Engineer: A phenylalanine on one of the target's helices sits in the middle of this site, with aliphatic side chains and glutamates around it. The target is a RecJ OB domain-containing protein from Leptospira, possibly just one domain of it, and the binder is an 89-residue minibinder.

Target: MEQIESLISLKPEELNPNIFQELSIFEPFGHENPIPLYSIKNAKIYHTKPMTDGKHVRFRILGAPESIQCLIWNRGKDFLELISKAVSLDLWGSLEESTFRSKTSLQFVVNYFQESEN

Starting binder: SSEEEARLERMIRILAALIRDLQRDVDELEEEEEEDEDDEEARRRGRERRARRIAWIDKVANHFAGDADNPEMGALLRRLAKLRRRLLQ

Backbone model:
């Protein structure tokens, strides 16, 4: 899990539609052209909301645009426990669009996380 | 501008990562073709994959052609040209 190569490190403010639009030149993404993973180091987490009895969570990153929702699937309980103790987290994920009732929003879907080193 | 420089740096990092993935995909495709030379359906799928990758390379290379004087982008464009040549074989 710690061997995540080819990552692009971003600052929280770079999690925005402009970065997502920049990726469009590399479309289509799929089995033969996977979406790149981004890393955000030393992220400060806030506004955490559990879903499905804590199985999943949504949250925000301090300094990122308010329109960006962060999501963790299936490891919500591990995440909730960690943020109760950690000052900051390192996050690895991808930017994805979500469309609901013809409204498109941008999400940061986190695949890996760990406590930041001091 | 500094915004334009920051954008180019990000695009270079992204493209470099995608080229590494593309190189692995081409290596695997060539290996599969050696193993499946008598399987017409497999050869047809390989030809289609090659065509899609060439089109992708041409689109990306054309988009960044104006940035070729940047040494890092120039190197990436040369790597794309090399992979394109392999896909034509």
């Amino acid at each position: 899990m710690e061997q995540i190569e080819s990552l692009i490190s971003l600052k929280p403010e770079e999690l925005n539609p402009n970065i997502f639009q920049e990726l469009s030149i590399f479309e289509p993404f799929g089995h033969e052209n996977p979406i790149p993973l981004y890393s955000i180091k030393n992220a400060k987490i806030y506004h955490t909301k559990p879903m499905t009895d804590g199985k999943h969570v949504r949250f925000r990153i301090l300094g990122a645009p308010e329109s960006i929702q962060c999501l963790i699937w299936n490891r919500g309980k591990d995440f909730l426990e960690l943020i109760s103790k950690a000052v900051s987290l390192d996050l690895w994920g991808s930017l994805e669009e979500s469309t609901f009732r013809s409204k498109t929003s941008l999400q940061f879907v986190v695949n890996y996380f760990q406590e930041s080193e001091n | 501008s500094s915004e334009e420089e920051a954008r180019l740096e990000r695009m270079i990092r992204i493209l470099a990562a995608l080229i590494r993935d593309l190189q692995r995909d081409v290596d695997e495709l060539e290996e599969e073709e050696e193993e499946d030379e008598d399987d017409e359906e497999a050869r047809r799928r390989g030809r289609e994959r090659r065509a899609r990758r060439i089109a992708w390379i041409d689109k990306v290379a054309n988009h960044f052609a104006g940035d070729a004087d940047n040494p890092e982008m120039g190197a990436l464009l040369r790597r794309l040209a090399k992979l394109r040549r392999r896909l034509l074989q």

How do they fit together?

Analyst: Every structure and binding outcome here is computed, not measured. That phenylalanine is the target's F26, and both binder helices meet it: M11, I14, L15 and L18 from the first, W56, V60 and F64 from the second. Nearby, binder R10 forms salt bridges with target E14 and E22, while binder R49 and R52 pair with target E32.

Engineer: Take that design as the baseline. What does A17F, in the binder's first helix, do?

Analyst: It is expected to enhance affinity. Alanine touches target S6, whereas phenylalanine reaches L7 and P34 in the target's loops. The larger side chain probably covers nonpolar surface that a methyl group cannot. This variant becomes the baseline.

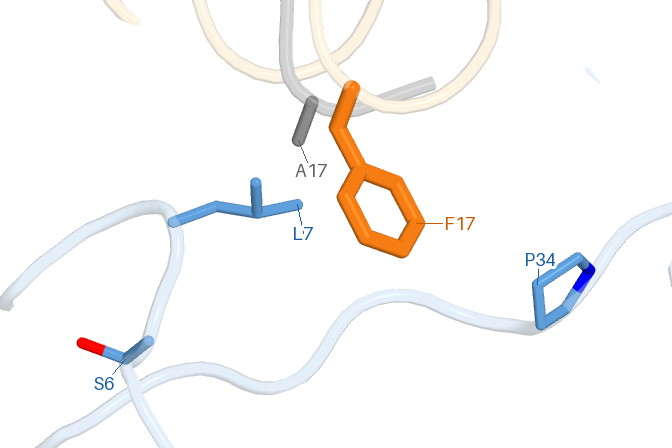
A17F beside target S6, L7 and P34, with the old side chain in gray, the new one in orange and target residues in blue. Only one of the repeated predictions is pictured each time, with dashes for its possible hydrogen bonds; only those that persist from model to model count as bonds in the text.

Engineer: And I14A, on the same helix?

Analyst: That is expected to hurt. Isoleucine nestles against target I8, L23 and F26. Alanine keeps F26 and touches L7, but loses I8 and L23, likely leaving a hydrophobic hollow underfilled. I14 stays.

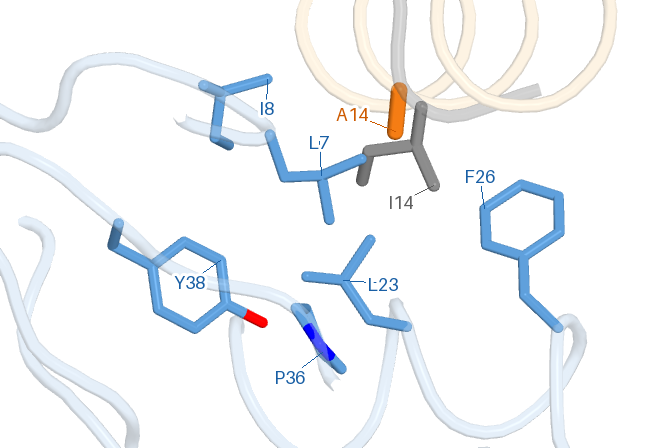
I14A among target L7, I8, L23, F26, P36 and Y38.

Engineer: What about K59F, in the second helix?

Analyst: It is expected to reduce affinity sharply. Lysine lies against target I25 and hydrogen-bonds to the backbone of I25 and E27. The variant has no reliable docking position, so there are no new contacts to interpret. A bulky, rigid ring may simply not fit there.

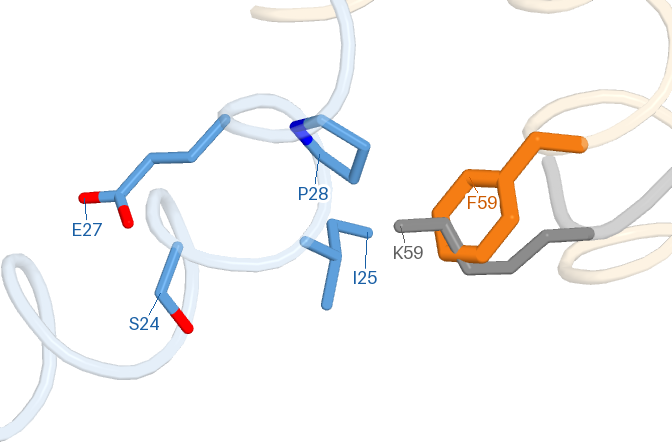
K59F near target S24, I25, E27 and P28.

Engineer: How does E34A, in the first helix, fare?

Analyst: Predicted affinity is about the same. Neither glutamate nor alanine makes lasting contact with the target from this position, so the mutation has little to act on. It is not kept.

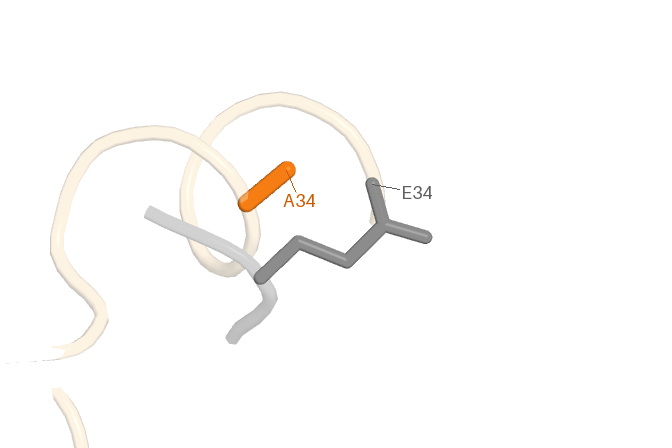
E34A, with no target residue close enough to be drawn.

Engineer: F64Y adds a hydroxyl to a ring on the second helix. What follows?

Analyst: Weaker binding is expected. Both rings rest on target F26, so the contacts don't explain the loss. Possibly the hydroxyl is costly to bury in nonpolar surroundings. The baseline keeps F64.

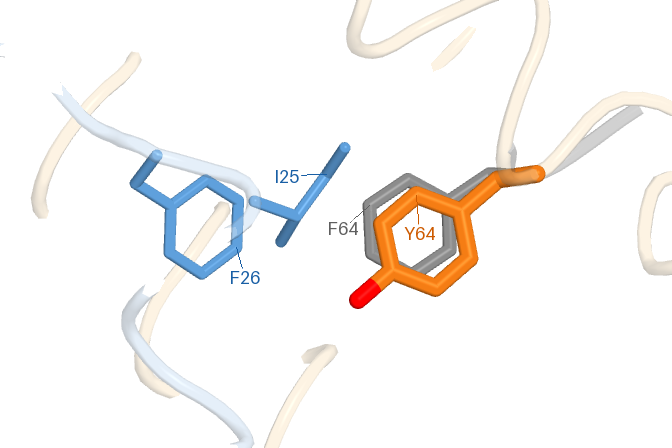
F64Y beside target I25 and F26.

Engineer: What happens with I14M?

Analyst: This mutation is expected to hurt. Methionine meets the same target residues as isoleucine: I8, L23 and F26. The difference may be shape, since a branched, less flexible side chain gives up less freedom when it settles into place.

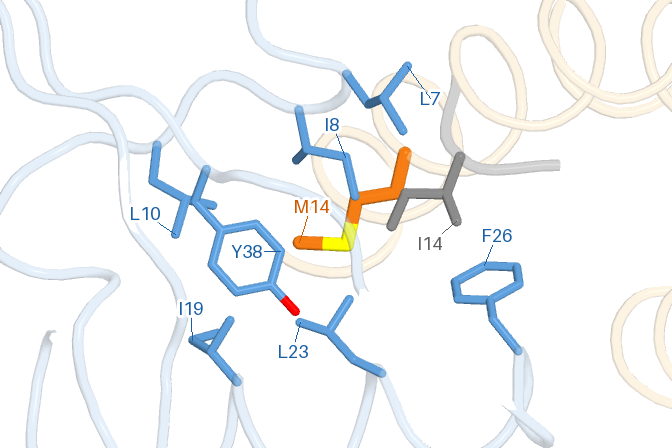
I14M among target L7, I8, L10, I19, L23, F26 and Y38.

Engineer: And R10V together with M11K, both in the first helix?

Analyst: The pair is expected to reduce affinity. Valine still touches target E14 and I19, but cannot form arginine's salt bridges to E14 and E22. Lysine trades methionine's packing on E22 and F26 for a salt bridge to E22, and binder R13 picks up target E14 and the S9 backbone. These replacements apparently fall short, though this variant alone cannot assign the blame. Neither mutation is kept.

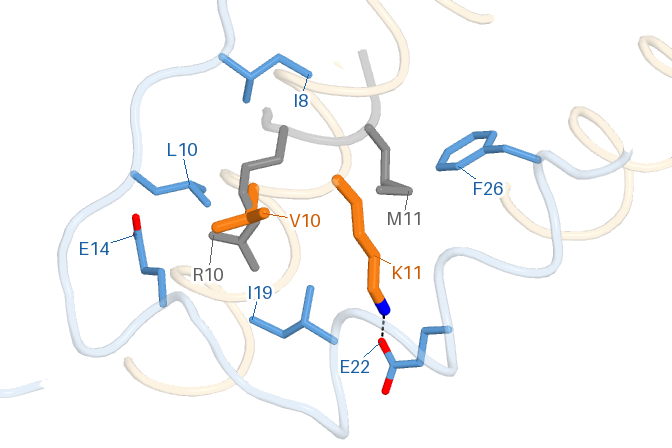
R10V and M11K near target I8, L10, E14, I19, E22 and F26.

Engineer: Back at position 17, what does F17M do?

Analyst: It is expected to make little difference. The ring's contacts with target L7 and P34 give way to methionine against P36, so another sizeable nonpolar side chain seems able to serve. Elsewhere, binder F64 reaches target I25, and binder D25 comes near the like-charged target E32. F17 stays.

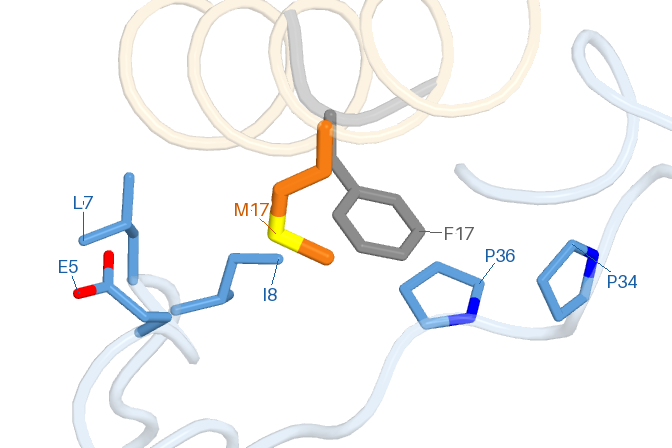
F17M near target E5, L7, I8, P34 and P36.

Engineer: What about D25N, farther along that helix?

Analyst: It is expected to help. Aspartate has no stable target contact, while asparagine hydrogen-bonds to the backbone of target E32. Binder R49 also pairs with E32 in this model, and F64 meets target I25. A neutral amide plausibly suits this spot because it can donate a hydrogen bond without repelling the glutamate. The baseline now carries A17F and D25N.

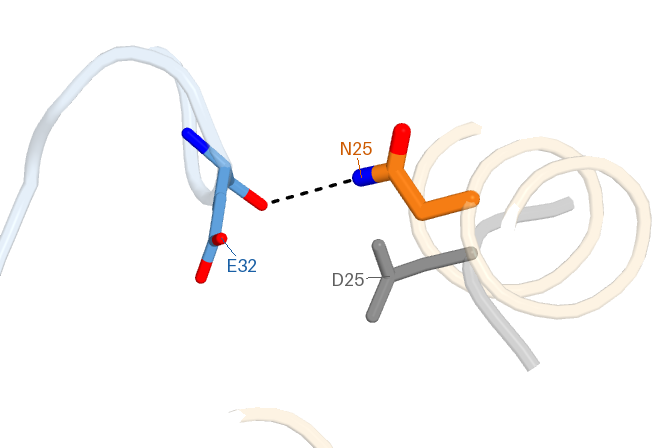
D25N beside target E32.

Engineer: How does K59V compare with that baseline?

Analyst: Affinity is expected to stay roughly level. Valine only grazes target I25 and gives up lysine's hydrogen bonds to the I25 and E27 backbone. Those bonds therefore look dispensable, which points to the ring itself as the trouble with K59F. Lysine remains.

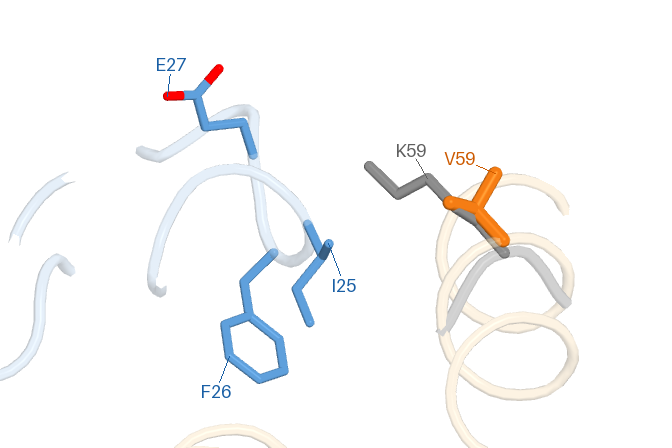
K59V near target I25, F26 and E27.

Engineer: And S2T with R7K, near the binder's N-terminus?

Analyst: Together they are expected to have little effect. Position 2 holds no lasting target contact either way. Lysine at 7 rests on target E22, which arginine only brushes, while binder R52 loses its salt bridge to target E32. Both swaps are conservative, and neither is carried forward.

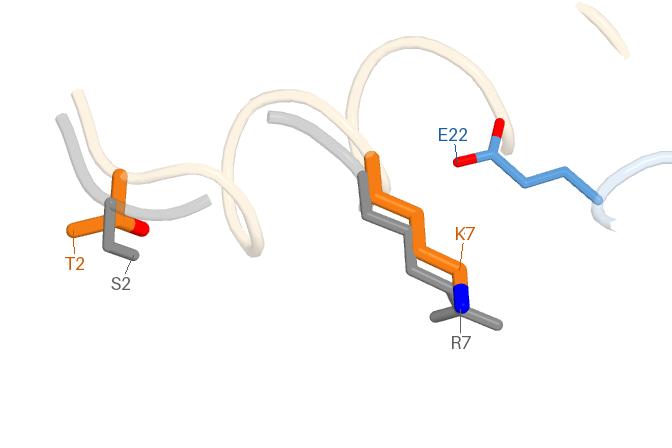
R7K and S2T, with target E22.

Engineer: What comes of R13Y with F17W?

Analyst: That combination is expected to hurt. Tyrosine keeps arginine's contact with target I8 but loses L7. Tryptophan covers L7, P34 and P36, just as phenylalanine does in the baseline. Large rings a helical turn apart might crowd the interface, but their effects cannot be separated, and both are dropped.

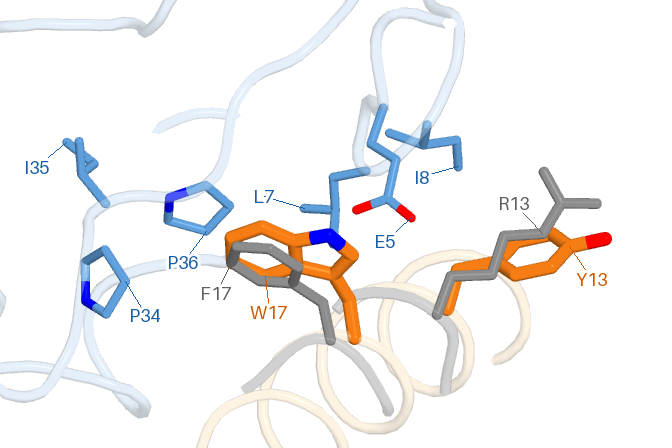
F17W and R13Y near target E5, L7, I8, P34, I35 and P36.

Engineer: What does I14M do now that N25 is present?

Analyst: Again it is expected to reduce affinity. Methionine keeps target I8, L23 and F26, loses L7, and extends to P36 and Y38. Touching more of the target need not mean fitting it better, and isoleucine's compact shape still seems preferable.

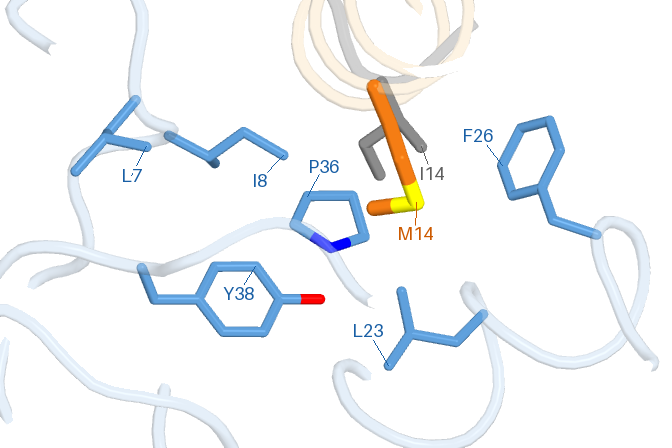
I14M among target L7, I8, L23, F26, P36 and Y38.

Engineer: And W56Q, in the second helix?

Analyst: It is expected to hurt badly. Tryptophan hydrogen-bonds to the backbone of target F26 and lies against F26 and N33. Glutamine scarcely reaches either, and a new salt bridge from binder R7 to target E22 does not compensate. The indole probably matters because it offers both a broad packing face and a fixed hydrogen-bond donor. W56 stays.

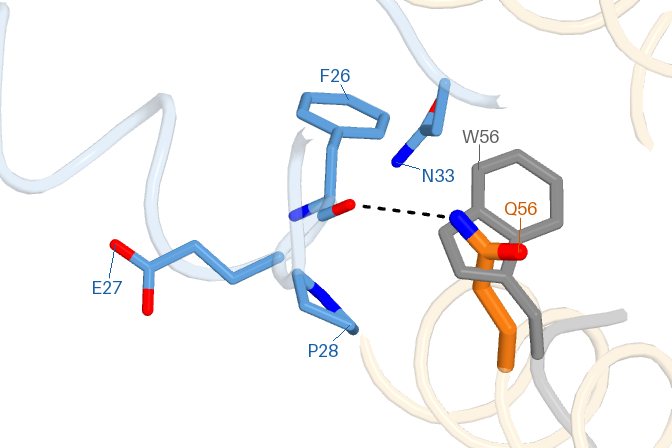
W56Q near target F26, E27, P28 and N33.

Engineer: What about R13G with D21S, both in the first helix?

Analyst: The pair is expected to enhance affinity. Glycine largely gives up arginine's packing on target L7 and I8, while serine touches P34 as aspartate does. Binder I14 gains target P36 and binder L18 gains N33 and P34, although F17 loses L7. Smaller side chains may let the helix settle against this loop, but neither mutation can be credited alone. Both enter the baseline.

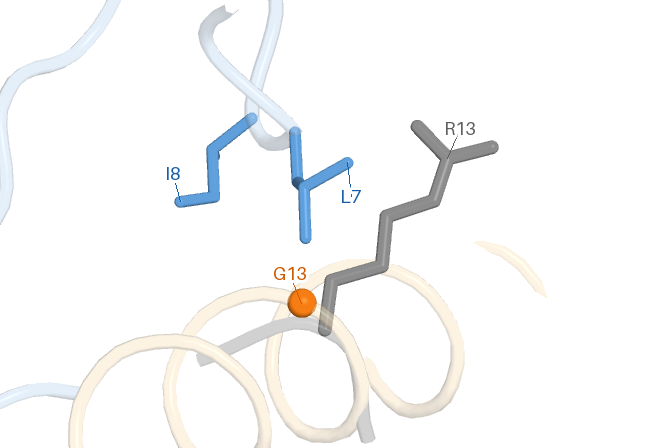
R13G beside target L7 and I8.

Engineer: From there, what does G13K do?

Analyst: No real change is expected. Lysine rests on target I8, where glycine only skims L7 and I8. A long cationic side chain is thus tolerated, which hints that the preceding gain does not depend on glycine. The baseline keeps G13.

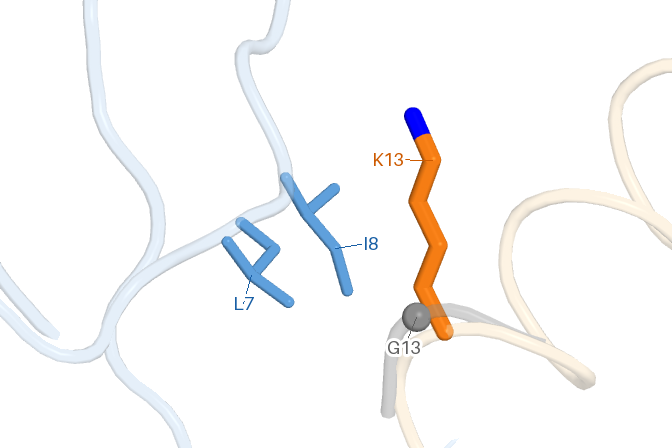
G13K beside target L7 and I8.

Engineer: And R10G?

Analyst: A large loss of affinity is expected. Arginine lies along target I8 and I19 and forms salt bridges with E14 and E22, whereas glycine hardly touches E14 and I19. Binder E9 ends up near the like-charged target E14, and although I14 and F17 find other contacts, I14 loses target P36 and L18 loses N33 and P34. Arginine seems to anchor the helix through both its charge and its length, so it stays.

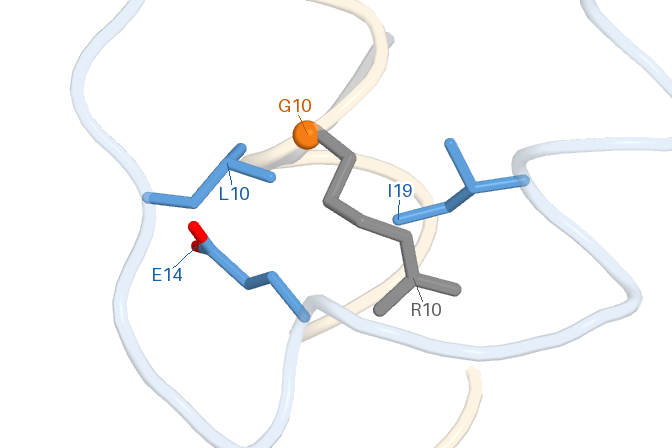
R10G near target L10, E14 and I19, with the old binder laid onto the new pose.

Engineer: How does L15R, in the first helix, fare?

Analyst: It is expected to reduce affinity greatly. Leucine sits against target F26, and with arginine the complex has no trustworthy arrangement. A long, charged side chain likely disrupts the hydrophobic cluster around that ring, but no contacts are available to confirm it. L15 remains.

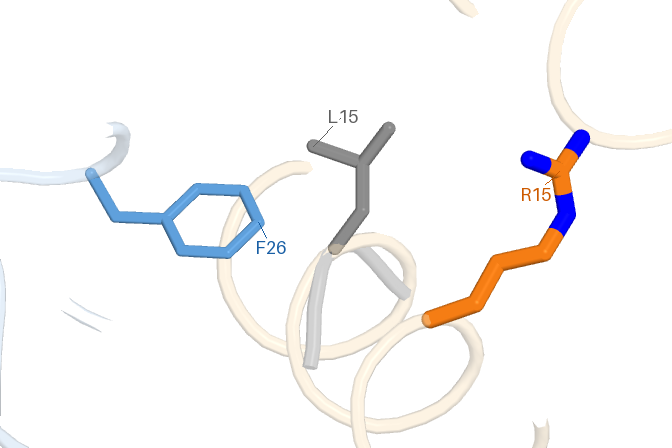
L15R beside target F26, with the variant laid onto the earlier design's pose.

Engineer: What about M11K on its own?

Analyst: It is expected neither to help nor to hurt appreciably. Methionine touches target E22 and F26, and lysine keeps only E22, so this share of the packing appears optional. That suggests R10V drives the loss when the two are paired, although the baseline differs. M11 stays.

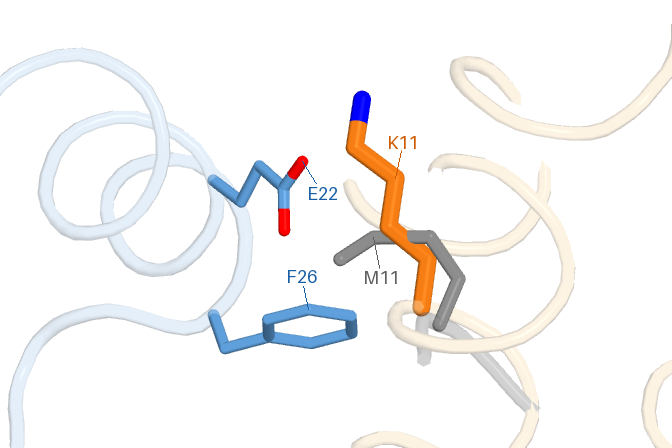
M11K beside target E22 and F26.

Engineer: Which design comes out best overall?

Analyst: The one carrying R13G, A17F, D21S and D25N. It is expected to bind far better than the starting design, and its interface is modelled with confidence.

Final binder: SSEEEARLERMIGILAFLIRSLQRNVDELEEEEEEDEDDEEARRRGRERRARRIAWIDKVANHFAGDADNPEMGALLRRLAKLRRRLLQ

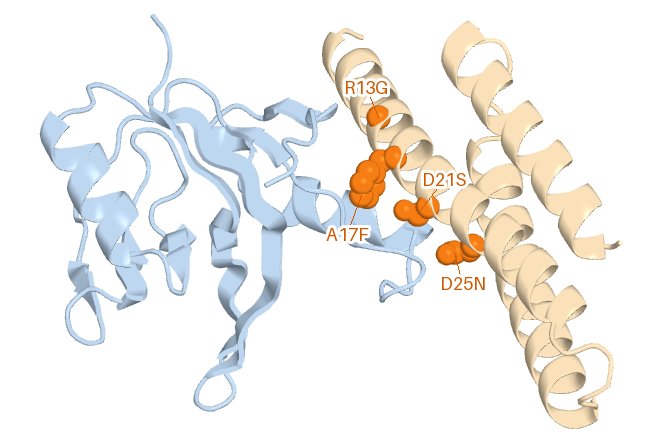
The whole final complex, with the target in pale blue, the binder in pale orange and side chains that differ from the start as orange spheres.

Engineer: So what does this target want from a binder?

Analyst: The predictions favor a close-fitting hydrophobic cluster around target F26. On the binder, that means branched isoleucine at 14, leucine at 15, phenylalanine at 64, and tryptophan at 56, which also hydrogen-bonds to the F26 backbone. L18 and V60 line the same patch, though no variant tests them.

Around that core, they favor arginine at binder position 10 to engage target E14 and E22, a sizeable nonpolar side chain at 17 for target P34 and P36, and a neutral hydrogen-bond donor at 25 for the target E32 backbone. Glycine at 13 and serine at 21 are favored as a pair. Binder positions 2, 7, 11 and 34 tolerate the substitutions tried, and 59 accepts valine.

The predictions argue against losing R10 or W56, shrinking I14 or swapping it for methionine, putting arginine at 15, adding a hydroxyl to F64, placing phenylalanine at 59, and combining tyrosine at 13 with tryptophan at 17.